The target is a cupin domain protein from Bacillales. Its binding site consists of a short helix and nearby loops, and the binder is an 80-residue minibinder with two helices.

Target sequence: MSGIRRISKQKIDSVLQKNERQYLVGNLKTPQVLQHIHDENVEVGLSYYKQFTADKPHIHREVTEYQMILEGYSEILNLITNKVTKLNAGDFYIVEKETPYAQKSAANTKILFFKHPSVNDKKVIEASNELKEWLKTKI

Starting binder: SEELEKLKKEMSAFLDILFSGLKAAQSFLENAEESGLASEEQLDKLREDIQKFANFISAVIDAFEEIIKELEEKLKKAEQ

Predicted starting complex, target first:
Amino acid sequence: MSGIRRISKQKIDSVLQKNERQYLVGNLKTPQVLQHIHDENVEVGLSYYKQFTADKPHIHREVTEYQMILEGYSEILNLITNKVTKLNAGDFYIVEKETPYAQKSAANTKILFFKHPSVNDKKVIEASNELKEWLKTKI
Amino acid sequence: SEELEKLKKEMSAFLDILFSGLKAAQSFLENAEESGLASEEQLDKLREDIQKFANFISAVIDAFEEIIKELEEKLKKAEQ
């Protein structure tokens, strides 16, 4: 390898139009449509939500995640503090390990994410009725 | 042209079908992993087979993009 590798915007966009998420870097056992750059320590990928989407609340015990909003709008609810953080295009934020949270995104939202270490430690949290109502409320 | 846009729509619909199949296969893999009934060897074979399908989808995307690019270039030249 020459040490410089590229995944074209056109191929990334083609996948994201049909699938909400595409990993670009990582060491993933789950089959991937695009061949990603192999790395045992970090995961990098893109999420694209064509429609309003609410993720299941969850927590990572070992994984720290960084995100940048490339397009659109997203909201994160910290389940410990009950504070909502509003995230506009261009915003950059961290979800530290052991932080239970819920996130929802407006239609046409694109997020770049970076995770380390590369482990499968996601634990879904059962949502209260109040949390379910927040997740249903479109933004 | 209307014909090119119709072709793009048909290509998109075909890809929707392929991605739906992949999603179903990945869900089956997840259930098999969670059940504990499948050996690691069986899971690896399933992962390999699903990856072959994902590779096919990637090749279809590449082929469709090439076809559309060529048709758009021909159409643009014909309009000059």

The target's helix presents Q10, K11, S14, V15 and K18, while its loops supply N19 and the stretch from K29 to V33. Initially, binder helix 1 lies against target K18, helix 2 runs past target P31, V33 and K11, and both reach the nonpolar surface around V33. All structures and changes in binding described here are computed, not measured. Each variant is compared with its parent, the best design so far.

I'm tempted to drop the binder variant E10→A + E65→N + K69→N. Would that mean missing a better predicted binder?

Result: Yes, it is predicted to bind better, and it becomes the parent. Binder position 10 has no steady target contact either way. N65 keeps the glutamate's packing against target Q10 and hydrogen bond to target S14. N69 newly grazes Q10, and binder D62 gains packing against target K11. No single mutation can take the credit.

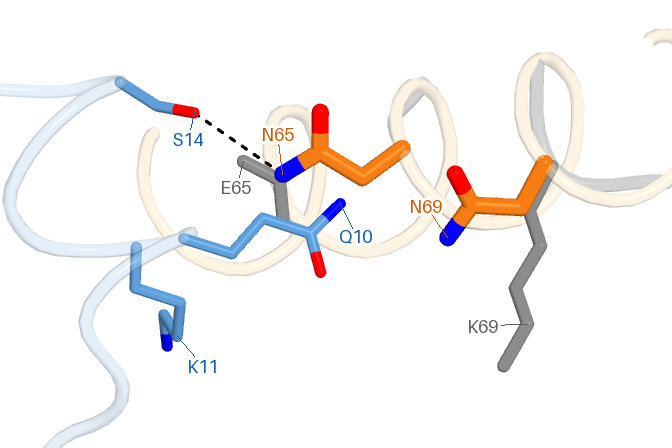
E65→N and K69→N are shown near target Q10, K11 and S14, with old side chains gray, new ones orange and target residues blue. Each close-up shows one of several predicted models, with close polar atoms joined by dashes; a bond that most other predictions lack is treated as absent in the text.

If the binder carried S58→K, would its predicted binding get stronger?

Result: No, it is predicted to weaken greatly. In the parent, S58 hydrogen-bonds to target K11 and rests against target V33, whereas the variant has no reliable pose. A long, positive side chain may crowd this spot and repel K11.

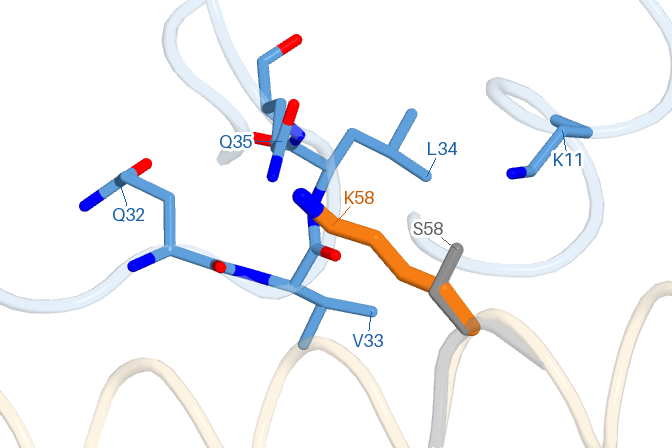
S58→K is laid onto the parent's pose near target K11, Q32 and V33.

Is Q42→M + R47→E + S58→M predicted to improve on the parent?

Result: No, it is a large step backward. In the parent, Q42 has no steady contact, R47 leans on target K29, and S58 touches target K11 and V33. The variant cannot be placed with confidence. Glutamate might seem to suit K29, but its effect is not isolated, and enlarging position 58 is again a suspect.

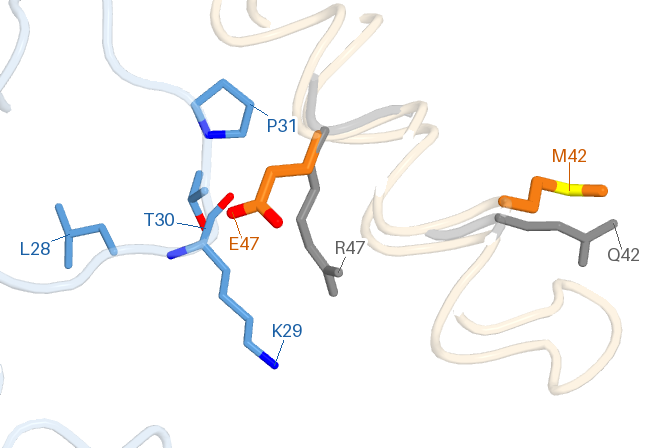
R47→E and Q42→M are laid onto the parent's pose beside target L28 to P31.

Could A24→E weaken the modelled interaction with the target?

Result: Unlikely; it is predicted to strengthen it, and this variant becomes the parent. Neither residue at this helix 1 position steadily touches the target, and binder D62 loses its packing against target K11. The contacts do not explain the gain.

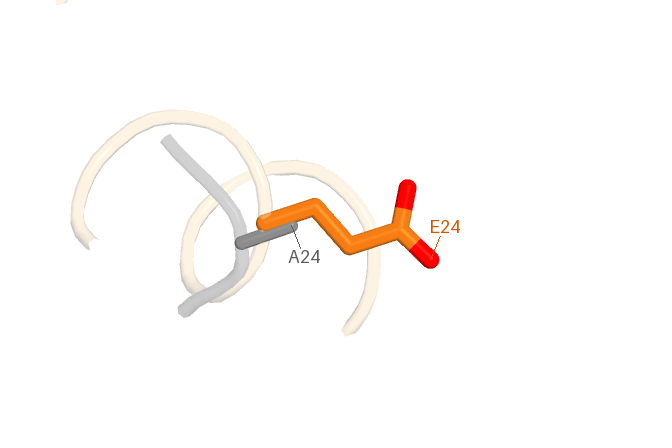
A24→E is shown with no target residue close enough to draw.

What does R47→W do to predicted binding?

Result: It impairs it severely. The parent's arginine, on helix 2, lies against target K29 despite their like charges, while tryptophan yields no dependable pose. A rigid ring may fit beside this loop less easily than a flexible chain.

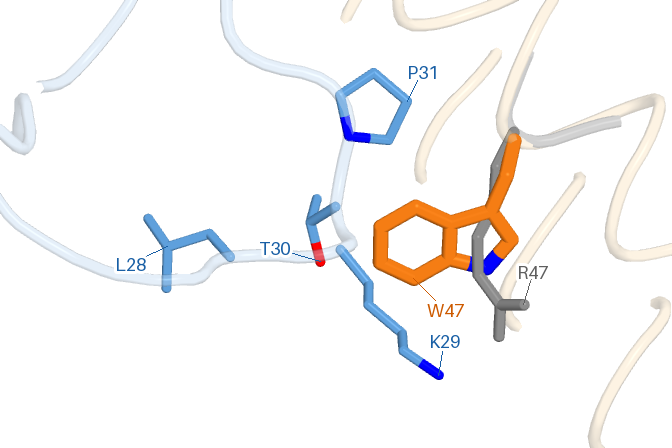
R47→W is laid onto the parent's pose beside target L28 to P31.

Would dropping S12→D from the panel mean missing a better predicted binder?

Result: No, it is predicted to bind about the same, so the parent stays. On helix 1, serine's hydrogen bond to target K18 becomes a salt bridge, and the backbone hydrogen bond persists. Binder D16 stops packing against K18, however, which may offset the new charge pair.

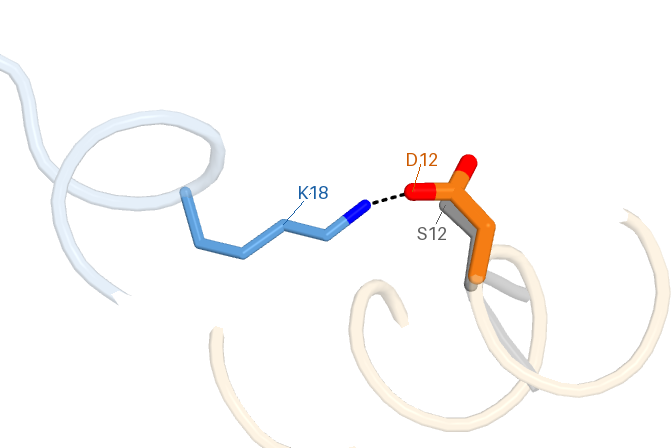
S12→D is shown beside target K18.

With N55→D in the binder, would modelled binding get stronger?

Result: No, it would stay about the same, and N55 is retained. This helix 2 asparagine only brushes target Q35, and aspartate makes no steady contact, so there seems to be little at stake.

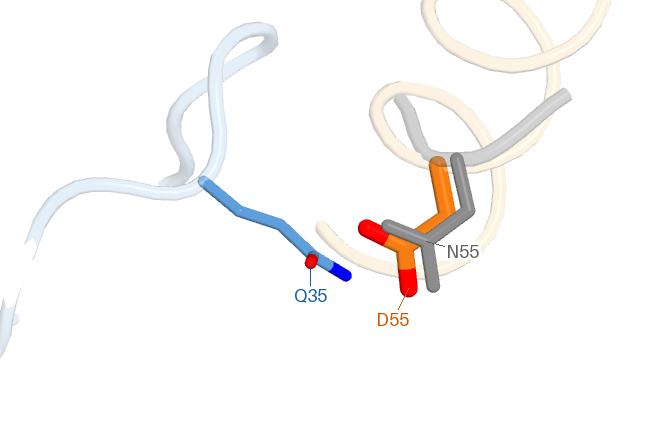
N55→D is shown near target Q35.

Is the Q26→L variant predicted to be an improvement on the parent?

Result: Yes, it is an improvement and is carried forward. Glutamine on helix 1 hydrogen-bonds to the backbone of target P31, whereas leucine packs against that residue. Covering the nonpolar proline ring is probably worth more than a hydrogen bond for which water competes.

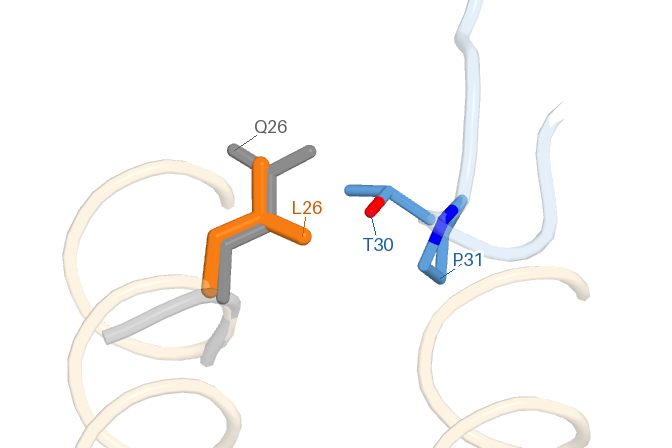
Q26→L is shown beside target T30 and P31.

Could F19→Y + Q51→Y + I61→W weaken the predicted interaction?

Result: Yes, it is expected to weaken it greatly. In the parent, F19 packs against target K18 and V33, Q51 meets target P31 and hydrogen-bonds to the Q32 backbone, and I61 rests on target K11. The variant has no trustworthy pose. Enlarging all three may overfill the interface, but their effects cannot be separated here.

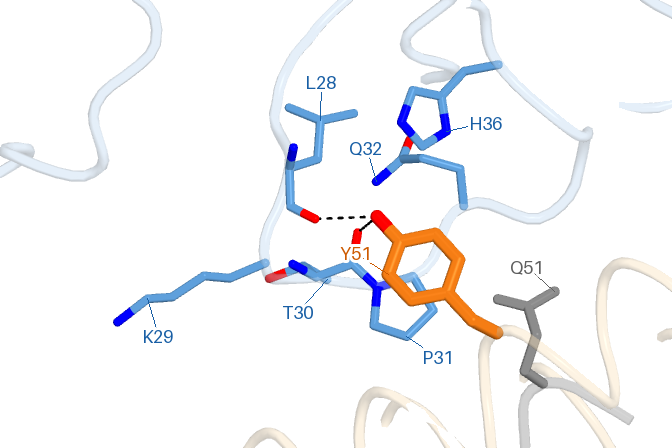
Q51→Y is shown with target L28 to Q32 and H36.

What does S12→D do to predicted binding now that the parent carries L26?

Result: It again leaves it essentially unchanged, and serine stays. Aspartate keeps the backbone hydrogen bond and forms a salt bridge with target K18, while binder D16 loses its packing there, the same trade as before.

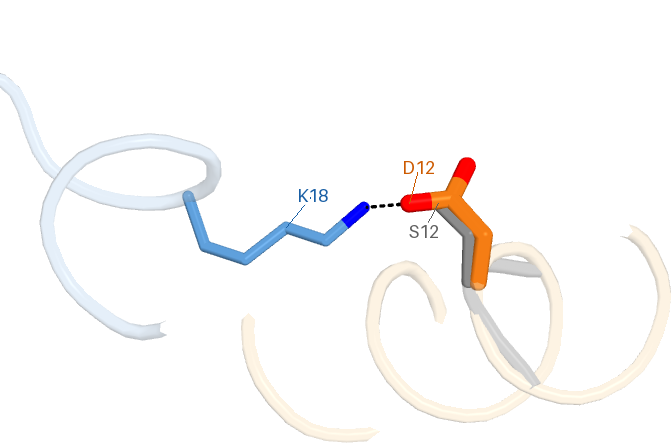
S12→D is shown with target K18.

Suppose I drop I61→Y. Would I miss a better predicted binder?

Result: No, drop it; predicted binding declines sharply. Isoleucine packs against target K11, but tyrosine instead touches and hydrogen-bonds to target S14. Binder S58 loses its hydrogen bond to K11, and binder N65 loses its contacts with target Q10 and S14. The ring appears to make its new bond at its neighbours' expense.

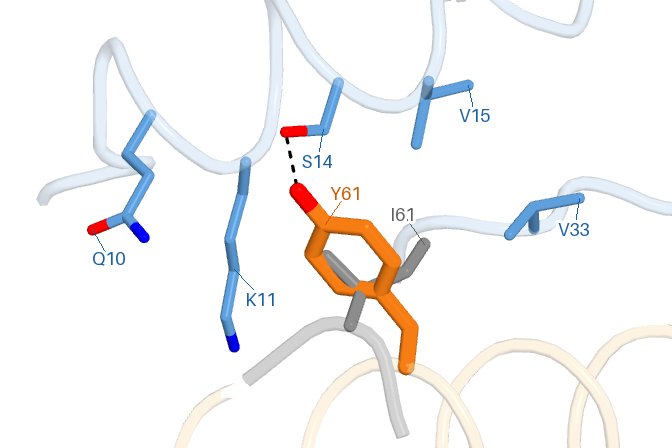
I61→Y is shown among target Q10, K11, S14, V15 and V33.

If the binder carried F19→Y alone, would predicted binding get stronger?

Result: No, it would stay about level, and F19 remains. Tyrosine preserves the ring's packing against target K18 and V33, although binder D16 no longer packs against K18. This tolerance suggests that the earlier loss with F19→Y + Q51→Y + I61→W owes more to the other mutations.

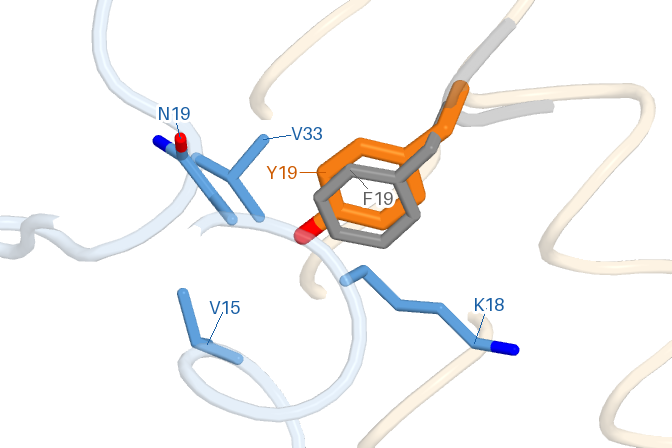
F19→Y is shown with target V15, K18, N19 and V33.

Does I61→H improve on the parent in the predictions?

Result: No, it is a major step backward. Histidine lies against target S14 instead of K11. Binder E34 gains contact with target V124, but binder I57, S58 and N65 lose interactions with target V33, K11 and Q10, respectively. As with tyrosine, a ring here seems to unseat helix 2.

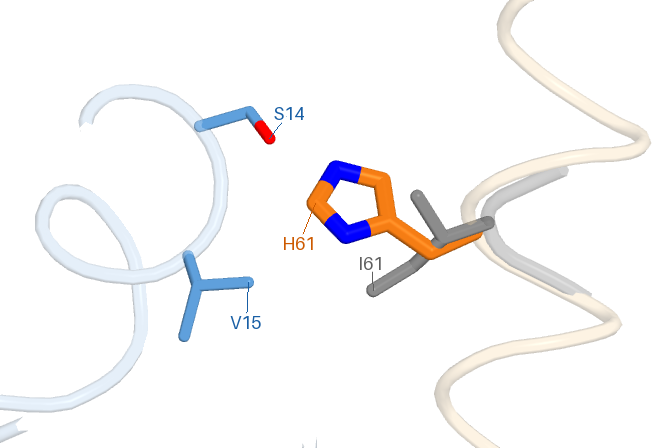
I61→H is shown near target S14 and V15, with the parent laid onto the new pose.

Could N65→F weaken the computed interaction?

Result: Yes, it likely does. Phenylalanine packs against target Q10 and S14 but cannot make asparagine's hydrogen bond to S14. Binder N69 also loses a hydrogen bond to Q10, and I61 its packing against target K11. This end of the site appears to prefer a polar partner.

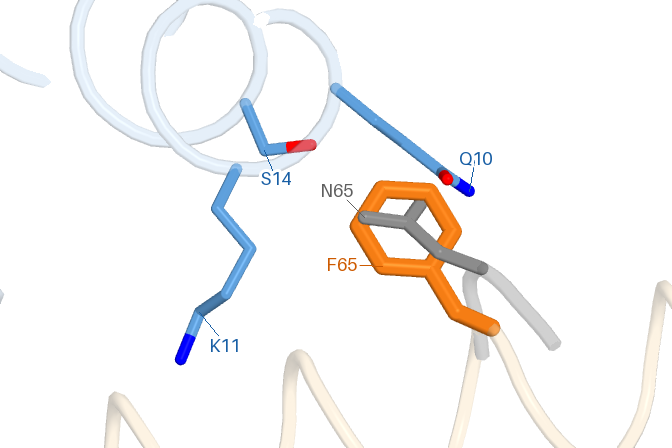
N65→F is shown beside target Q10, K11 and S14.

How does K23→G + E40→D + D62→Y affect predicted binding?

Result: It impairs it. Glycine loses K23's hydrogen bond to the target K18 backbone, and the shorter aspartate loses E40's salt bridge to target K29. Tyrosine replaces D62's salt bridge to target K11 with a glancing contact, and binder S58 and I61 also let go of K11. Any of these losses could contribute.

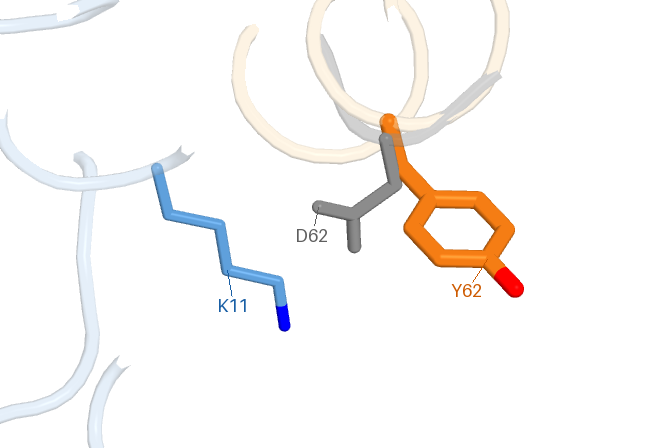
D62→Y is shown beside target K11.

If I leave F19→P off the panel, do I miss a better predicted binder?

Result: No, predicted binding falls steeply. Proline still touches target K18 but lacks phenylalanine's contact with target V33. It also has no backbone amide hydrogen, so it may distort helix 1.

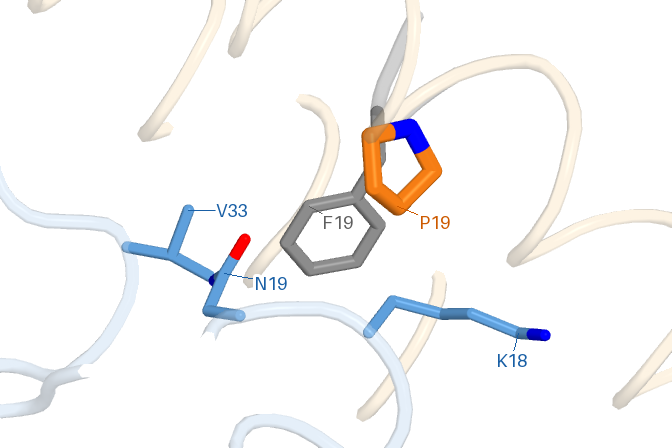
F19→P is shown with target K18, N19 and V33.

Would Q51→K make modelled binding stronger?

Result: No, it would weaken instead. Lysine keeps the packing against target P31 but loses glutamine's hydrogen bond to the target Q32 backbone, which suggests that the amide helps hold this loop.

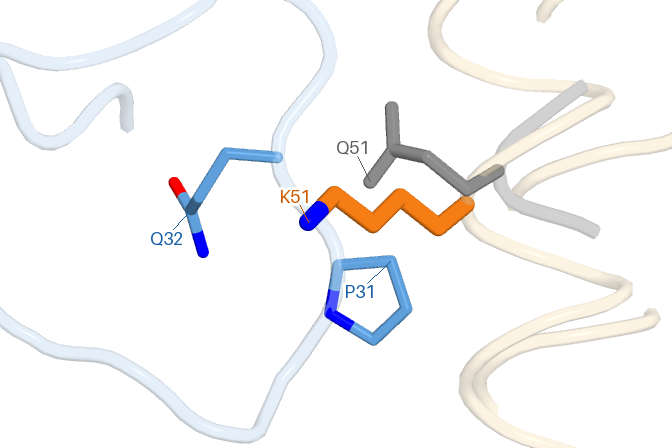
Q51→K is shown beside target P31 and Q32.

The best design carries E10→A + A24→E + Q26→L + E65→N + K69→N. It is predicted to bind far better than the start, with a confidently modelled interface.

Final binder: SEELEKLKKAMSAFLDILFSGLKEALSFLENAEESGLASEEQLDKLREDIQKFANFISAVIDAFNEIINELEEKLKKAEQ

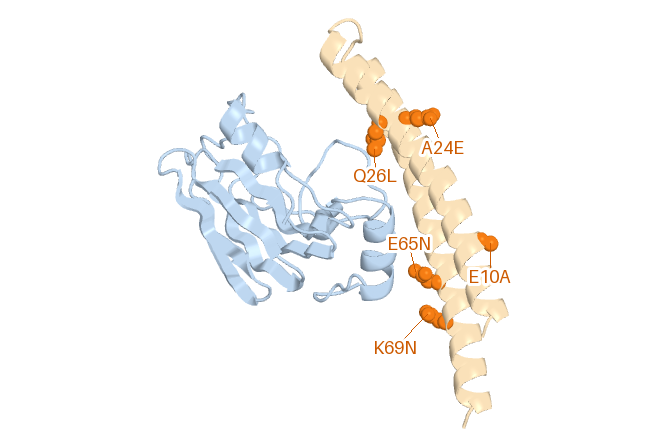
The final complex shows the target in pale blue and the binder in pale orange, with side chains that differ from the start as orange spheres.

The predictions favor a binder that covers target P31 and V33 with nonpolar side chains: L26 and I50 at the proline, and A54, I57 and an aromatic residue at 19, phenylalanine or tyrosine, at the valine. Along the target's helix, they favor a small serine at binder position 58 and an aliphatic isoleucine at 61, both meeting target K11.

Polar partners surround this core. Binder S12, D16 and K23 engage target K18, binder D62 and E40 pair with target K11 and K29, and the amides of binder Q51, N65 and N69 hydrogen-bond to the target's Q32 backbone, S14 and Q10, respectively. Aspartate at binder position 12 or 55 brings no predicted gain. The predictions disfavor proline at 19, tryptophan at 47, lysine at 51, long side chains at 58 and rings at 61 or 65, as well as removing the charges at 23, 40 and 62 together.